# Substitutions at the interface of a minibinder and a Sphingomonadales toxin

The starting design was a helical minibinder of 80 residues, set against a toxin from Sphingomonadales.

Target sequence: MSFKGQNVDLTLAVEEDLAEIWRYSFDRWGIKKADSYFDNLVACCEKIGDCGVRSKATEGLPLGVEVMRCQEHYIFFMPDDRSIILAILHGSMDMLHHVKDRL

Starting design: MEEEAERLIEEIEEREDLSDEELDEFQTRLFTLLNAMEARLAAASGEARRRELMRLIRRMERAARILIRHRLRRRRRRRR

This is the structural model for those sequences.
């Protein structure tokens, strides 16, 4: 049995998040690990769009915003007809503040 | 190497397609130069010099997003 999940939209802000994450990874581990880490983040985003991933409720999240952990980052998204990725943030960041700024 | 950064930005902005090898090379070059320009900004004296470097850094960050889009397109082409 197979089904088609919903497509996912990446915002401009998320493209910036990905650029910064790739840069950090490149600086620390080199191009091969930066590529692998990037590919895994994008695969998580695609899973959100395709499979309708359910998140756990997280205290303080704005209404309609969900979160999924992917590697050392957290992907914030709004499930809708097409899921919209709002942010990809490292766990050490003030994540709730950054998410609210993007709504 | 500010002149090298400017030439690289222009090439990135003009290219519609990049080979896998070109994309890897451009990302490596751009982020290496971006790190160097941020170091120069931190060491710079004078407000005019800082503004000039910040403008260049912002252009480099926009070019970085273009390269990320190329990577997203490459991933889509490789899907199974």
């Amino acid at each position: 049995m197979s089904f088609k999940g919903q497509n996912v939209d990446l915002t401009l802000a998320v493209e910036e998040d990905l650029a910064e994450i790739w840069r950090y990874s490149f600086d620390r581990w080199g191009i091969k690990k930066a590529d692998s880490y990037f590919d895994n983040l994008v695969a998580c985003c695609e899973k959100i769009g395709d499979c309708g991933v359910r998140s756990k409720a997280t205290e303080g999240l704005p209404l309609g915003v969900e979160v999924m952990r992917c590697q050392e980052h957290y992907i914030f998204f709004m499930p809708d007809d097409r899921s919209i990725i709002l942010a990809i943030l490292h766990g050490s960041m003030d994540m709730l503040h950054h998410v609210k700024d993007r709504l | 190497m500010e002149e090298e950064a400017e030439r690289l930005i222009e090439e990135i902005e003009e290219r519609e397609d990049l080979s896998d090898e070109e994309l890897d090379e451009f990302q490596t070059r751009l982020f290496t130069l971006l790190n160097a320009m941020e170091a120069r900004l931190a060491a710079a004296s004078g407000e005019a010099r800082r503004r000039e470097l910040m403008r260049l850094i912002r252009r480099m960050e926009r070019a970085a997003r273009i390269l990320i889009r190329h990577r997203l397109r490459r991933r889509r082409r490789r899907r199974r």

The binder met the target with its second and third helices. Helix 2 lay across target Trp22, Arg23 and Phe26. Helix 3 placed Ile68 and Leu72 on a hydrophobic patch around target Phe38, while its arginines paired with target Glu15, Asp35 and Glu46.

All structures and binding changes here are computational predictions, not observations. Each step was made on the template, meaning the best design so far, and compared with it.

## 1. Gln27Leu

Gln27Leu, in helix 2, gave a predicted gain and entered the template. Both side chains rested against target Trp22, but nonpolar leucine probably suited the indole ring better than an amide did. Binder Phe31 also picked up target Ala19.

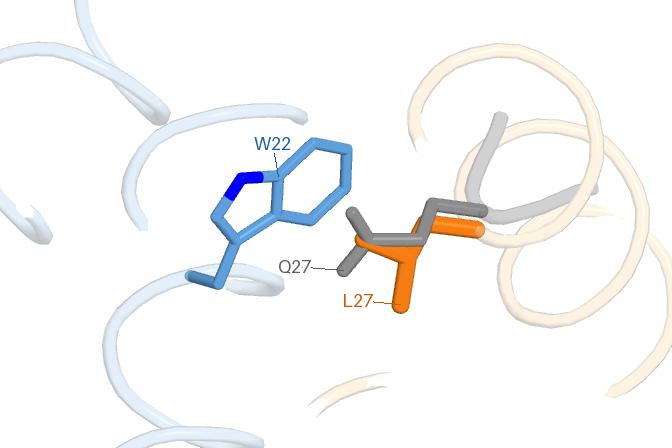
Gln27Leu beside target Trp22, with the old side chain gray, the new one orange and the target's residues blue. Dashes in these pictures mark polar contacts in a single prediction; the text follows the consensus of the predictions, so the two can differ.

## 2. Arg75Trp

Arg75Trp, in helix 3, produced a predicted loss and was dropped. Arginine had lain along target Val42 and Ala43 and formed a salt bridge with Glu46. Tryptophan touched these residues and target Asp39 as well, but the wider contact apparently could not replace the charge pair.

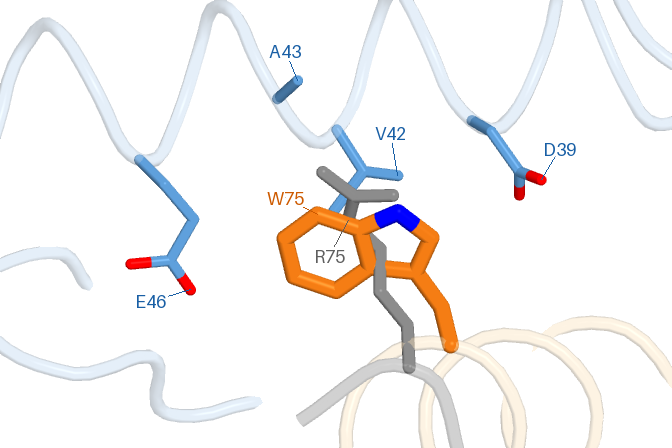
Arg75Trp with target Asp39, Val42, Ala43 and Glu46.

## 3. Arg69Lys

With Arg69Lys came a large predicted loss, so the template stood. The helix 3 arginine had bridged to target Glu15 and hydrogen-bonded to the backbone of target Met1. Lysine stayed against Glu15 but made neither bond, suggesting that positive charge alone was not enough here.

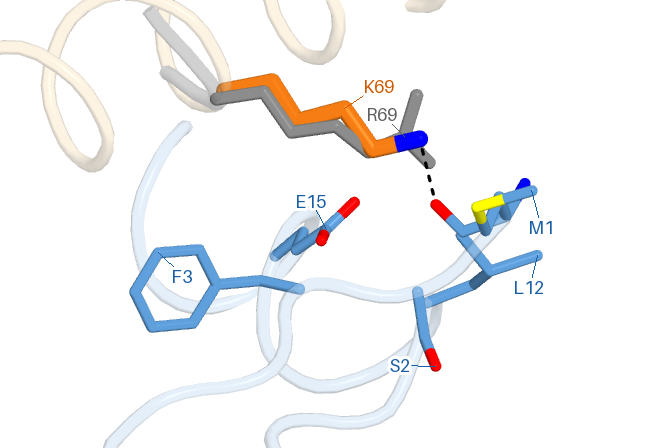
Arg69Lys with target Met1, Ser2, Phe3, Leu12 and Glu15.

## 4. Leu27Val and Phe31Asp

Together, Leu27Val and Phe31Asp caused a large predicted loss and were discarded. In helix 2, Leu27 had touched target Trp22, and Phe31 had covered target Ala19, Trp22 and Arg23. The variant could not be placed reliably, so its contacts were unknown. Shortening one hydrophobic side chain and swapping its neighbour for a carboxylate plausibly undid this patch.

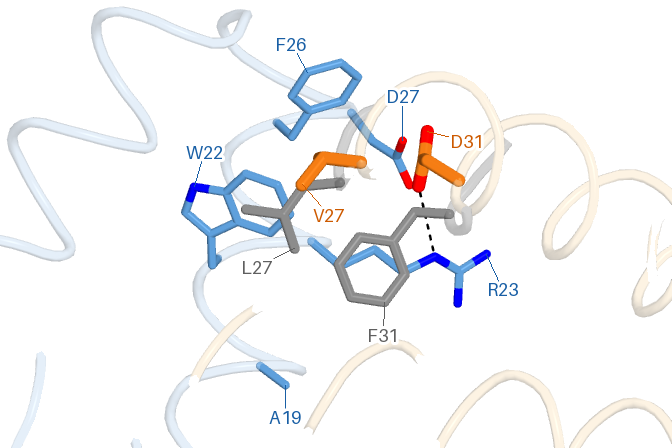
Leu27Val and Phe31Asp with target Ala19, Trp22, Arg23, Phe26 and Asp27.

## 5. Glu38Lys and Leu72Glu

The pair Glu38Lys and Leu72Glu led to a large predicted loss, with no trustworthy binding pose, and was not kept. Binder Glu38 had paired with target Arg23, and Leu72 had nestled among target Phe3, Leu10, Phe38 and Val42. Lysine might have repelled the arginine, and burying glutamate would be costly, but these effects were not separated.

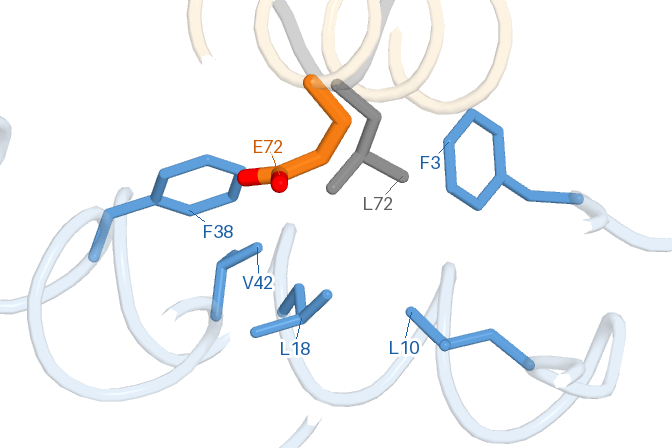
Leu72Glu, with the variant laid onto the earlier design's pose, among target Phe3, Leu10, Leu18, Phe38 and Val42.

## 6. Phe31Leu and Asn35Arg

Phe31Leu with Asn35Arg yielded a predicted loss, leaving the template unchanged. Leucine kept target Arg23 and reached Phe26 but gave up Ala19 and Trp22. Binder position 35 traded a hydrogen bond to target Arg23 for a salt bridge to Asp27. Losing the aromatic ring may have outweighed the new pairing, though either substitution could have been responsible.

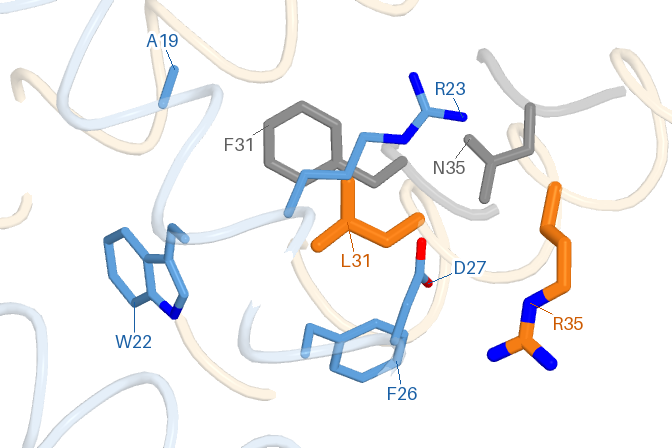
Phe31Leu and Asn35Arg with target Ala19, Trp22, Arg23, Phe26 and Asp27.

## 7. Arg69Asn

Arg69Asn left predicted binding essentially unchanged and was not adopted. The salt bridge to target Glu15 and the bond to target Met1 gave way to a hydrogen bond with Glu15. Binder Arg76 also bonded to the backbone of target Lys4, perhaps compensating. Set beside lysine, this suggested that a polar bond to Glu15 mattered more than charge.

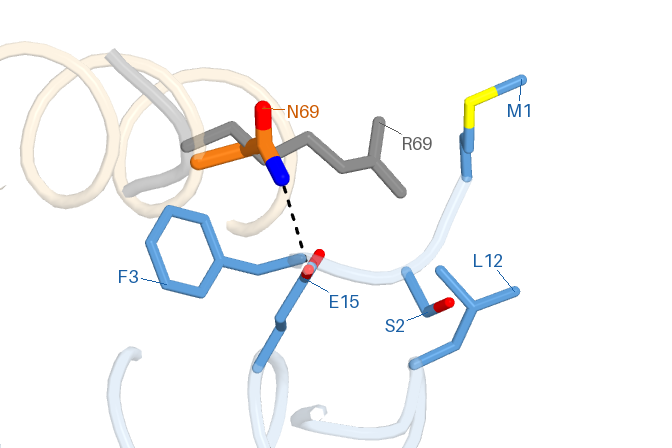
Arg69Asn with target Met1, Ser2, Phe3, Leu12 and Glu15.

## 8. Arg73Glu

Arg73Glu brought a predicted gain and was carried forward. Arginine had only grazed target Phe3, whereas glutamate settled against it. Binder Arg76 also engaged Phe3 and the backbone of target Lys4, and Leu72 reached target Leu18. An acid may have eased repulsion within the arginine-rich helix 3, helping it sit against the target's N-terminal loop.

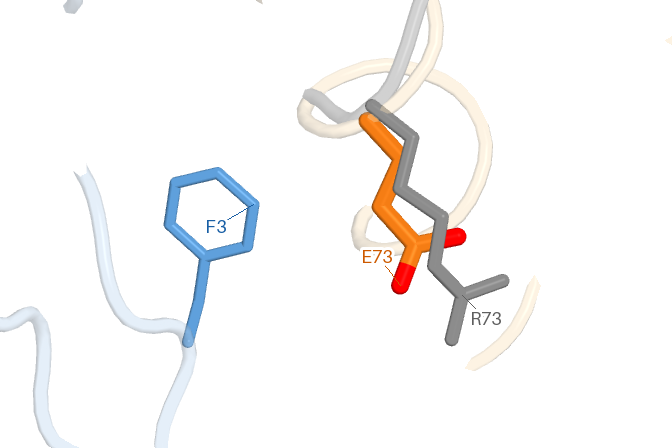
Arg73Glu beside target Phe3.

## 9. Glu10Arg and Arg75Trp

Combining Glu10Arg with Arg75Trp resulted in a large predicted loss, and neither was retained. Binder position 10, in helix 1, had no stable target contact before or after. Tryptophan again removed the salt bridge to target Glu46, and binder Glu73 came away from target Phe3. Step 2 made tryptophan the likelier cause.

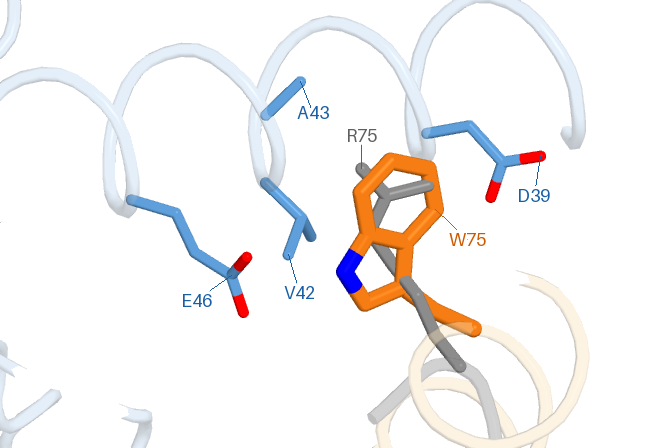
Arg75Trp shown with target Asp39, Val42, Ala43 and Glu46.

## 10. Arg71Lys

For Arg71Lys, in helix 3, the outcome was a predicted loss, and arginine stayed. Lysine preserved the salt bridge to target Asp35 and the contact with Phe38, while its other packing moved from Asp35 to target Trp22. The contacts did not clearly explain the loss.

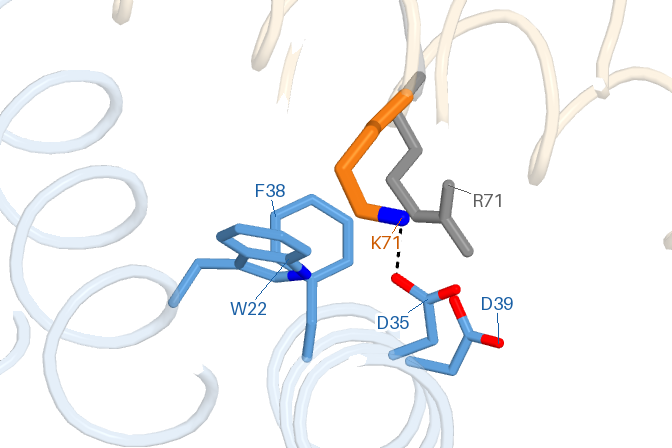
Arg71Lys with target Trp22, Asp35, Phe38 and Asp39.

## 11. Arg75Trp

Made alone on the current template, Arg75Trp gave a large predicted loss and was set aside. The ring spread over target Asp39, Val42, Ala43 and Glu46, but the salt bridge to Glu46 was gone. This acidic stretch appeared to prefer a cation to aromatic bulk.

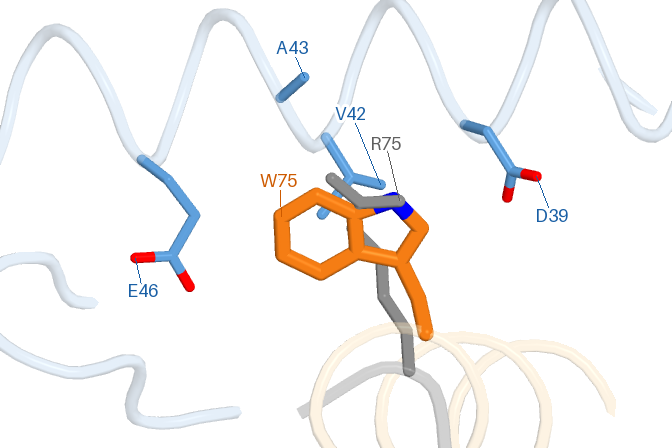
Arg75Trp alongside target Asp39, Val42, Ala43 and Glu46.

## 12. Thr28Val and Glu38Ile

Thr28Val and Glu38Ile, both in helix 2, delivered a predicted gain and joined the template. Valine kept threonine's contact with target Phe26, offering a methyl in place of a hydroxyl. Isoleucine replaced a salt bridge to target Arg23 with packing against it, and binder Ile68 gained target Trp22. A better nonpolar fit was a plausible reason, but neither substitution was tested alone.

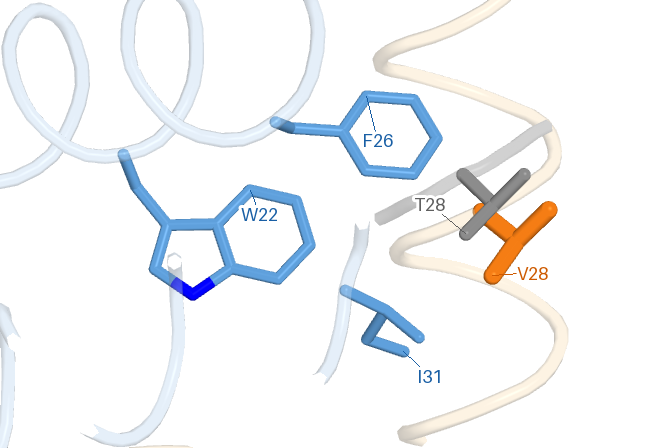
Thr28Val with target Trp22, Phe26 and Ile31.

## 13. Phe31Ile

Phe31Ile showed a predicted loss and was dropped. Isoleucine touched target Trp22, Arg23 and Phe26, as phenylalanine had, but binder Asn35 and Ile38 no longer packed against Arg23. The flat ring may have organised this region better than a branched side chain could.

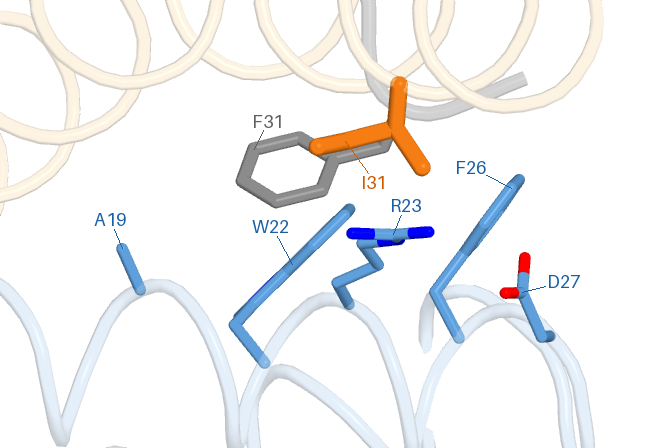
Phe31Ile with target Ala19, Trp22, Arg23, Phe26 and Asp27.

## 14. Ala64Ile

Ala64Ile, in helix 3, incurred a large predicted loss, so alanine remained. Both residues only brushed target Ala19. In helix 2, however, Phe31 lost target Phe26, and Leu34 and Asn35 lost their packing against target Arg23. The extra bulk may have shifted the binder's helices relative to each other.

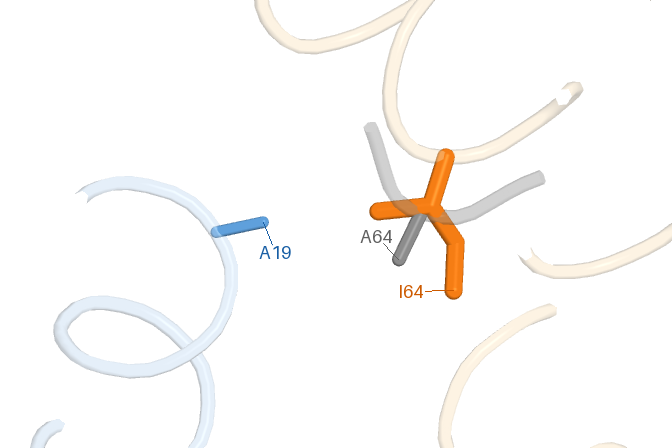
Ala64Ile beside target Ala19.

## 15. Ile68Met

Ile68Met was predicted to be about neutral, and the template kept isoleucine. Methionine held the contacts with target Ala19, Trp22 and Phe38 and added Leu18. The patch seemed to accept a longer, flexible side chain without rewarding it.

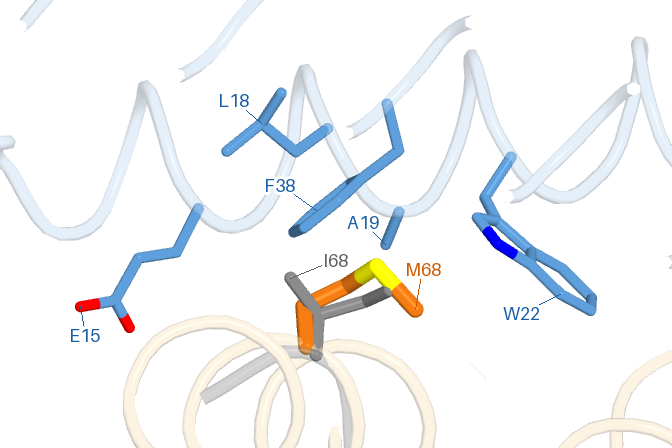
Ile68Met with target Glu15, Leu18, Ala19, Trp22 and Phe38.

## 16. Asn35Gln and Arg69Gln

Asn35Gln plus Arg69Gln came out as a predicted loss and went no further. Binder Gln35 still touched target Asp27 but lost the hydrogen bond and packing with Arg23. Binder Gln69 hydrogen-bonded to target Ser2 and Glu15, replacing the Met1 bond and the salt bridge. Since a neutral amide had been tolerated at position 69, position 35 was a reasonable but unproven suspect.

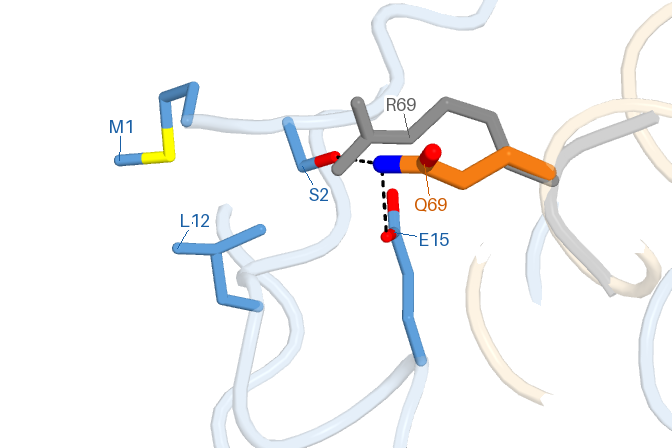
Arg69Gln with target Met1, Ser2, Leu12 and Glu15.

## 17. Glu16Pro and Ile68Leu

Glu16Pro and Ile68Leu together registered a predicted loss and were not kept. Binder position 16, in a loop, made no lasting target contact in either form. Leu68 touched target Ala19, Trp22 and Phe38 as isoleucine had, but binder Leu72 lost target Leu10 and Leu18, and Arg76 lost target Phe3. Either leucine's shape or proline's backbone constraint could have displaced helix 3.

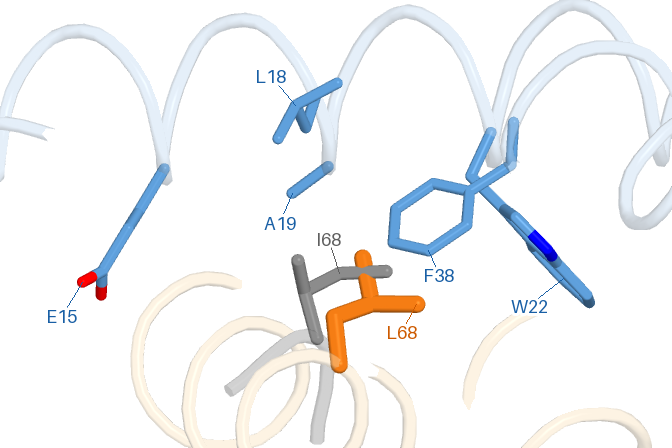
Ile68Leu with target Glu15, Leu18, Ala19, Trp22 and Phe38.

## The final design

The best design was the template from step 12, carrying Gln27Leu, Thr28Val, Glu38Ile and Arg73Glu. It showed a large predicted gain over the start, with a confidently modelled interface.

Final design: MEEEAERLIEEIEEREDLSDEELDEFLVRLFTLLNAMIARLAAASGEARRRELMRLIRRMERAARILIRHRLERRRRRRR

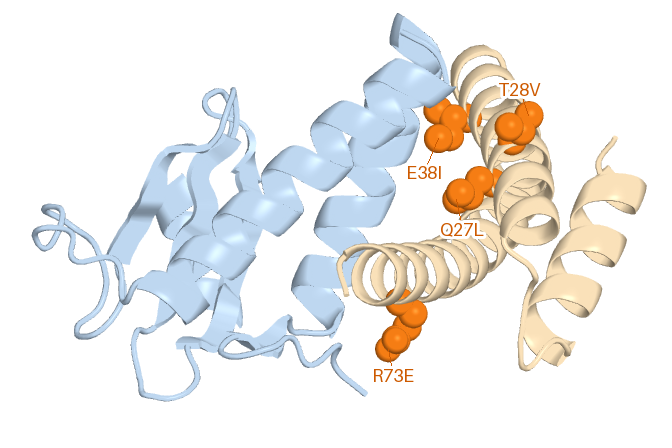
The final complex, with the target pale blue, the binder pale orange and the side chains that differ from the start as orange spheres.

## What this target wants from a binder

On helix 2, the predictions favored a largely nonpolar face against target Trp22, Arg23 and Phe26. That meant leucine at 27, phenylalanine at 31, and Val28 and Ile38 taken together, with Asn35 supplying a hydrogen bond to target Arg23.

On helix 3, they favored a hydrophobic centre with polar edges. Isoleucine or methionine at 68 and leucine at 72 covered the patch around target Phe38. Arginines at 71 and 75 met target Asp35, Asp39 and Glu46, while arginine or asparagine at 69 bonded to target Glu15. Binder Glu73 and Arg76 lay against target Phe3.

The predictions argued against tryptophan at 75, lysine at 69 or 71, and isoleucine at 31 or 64. Acids at the hydrophobic positions 31 and 72 also looked best avoided, although each was tried only alongside another substitution.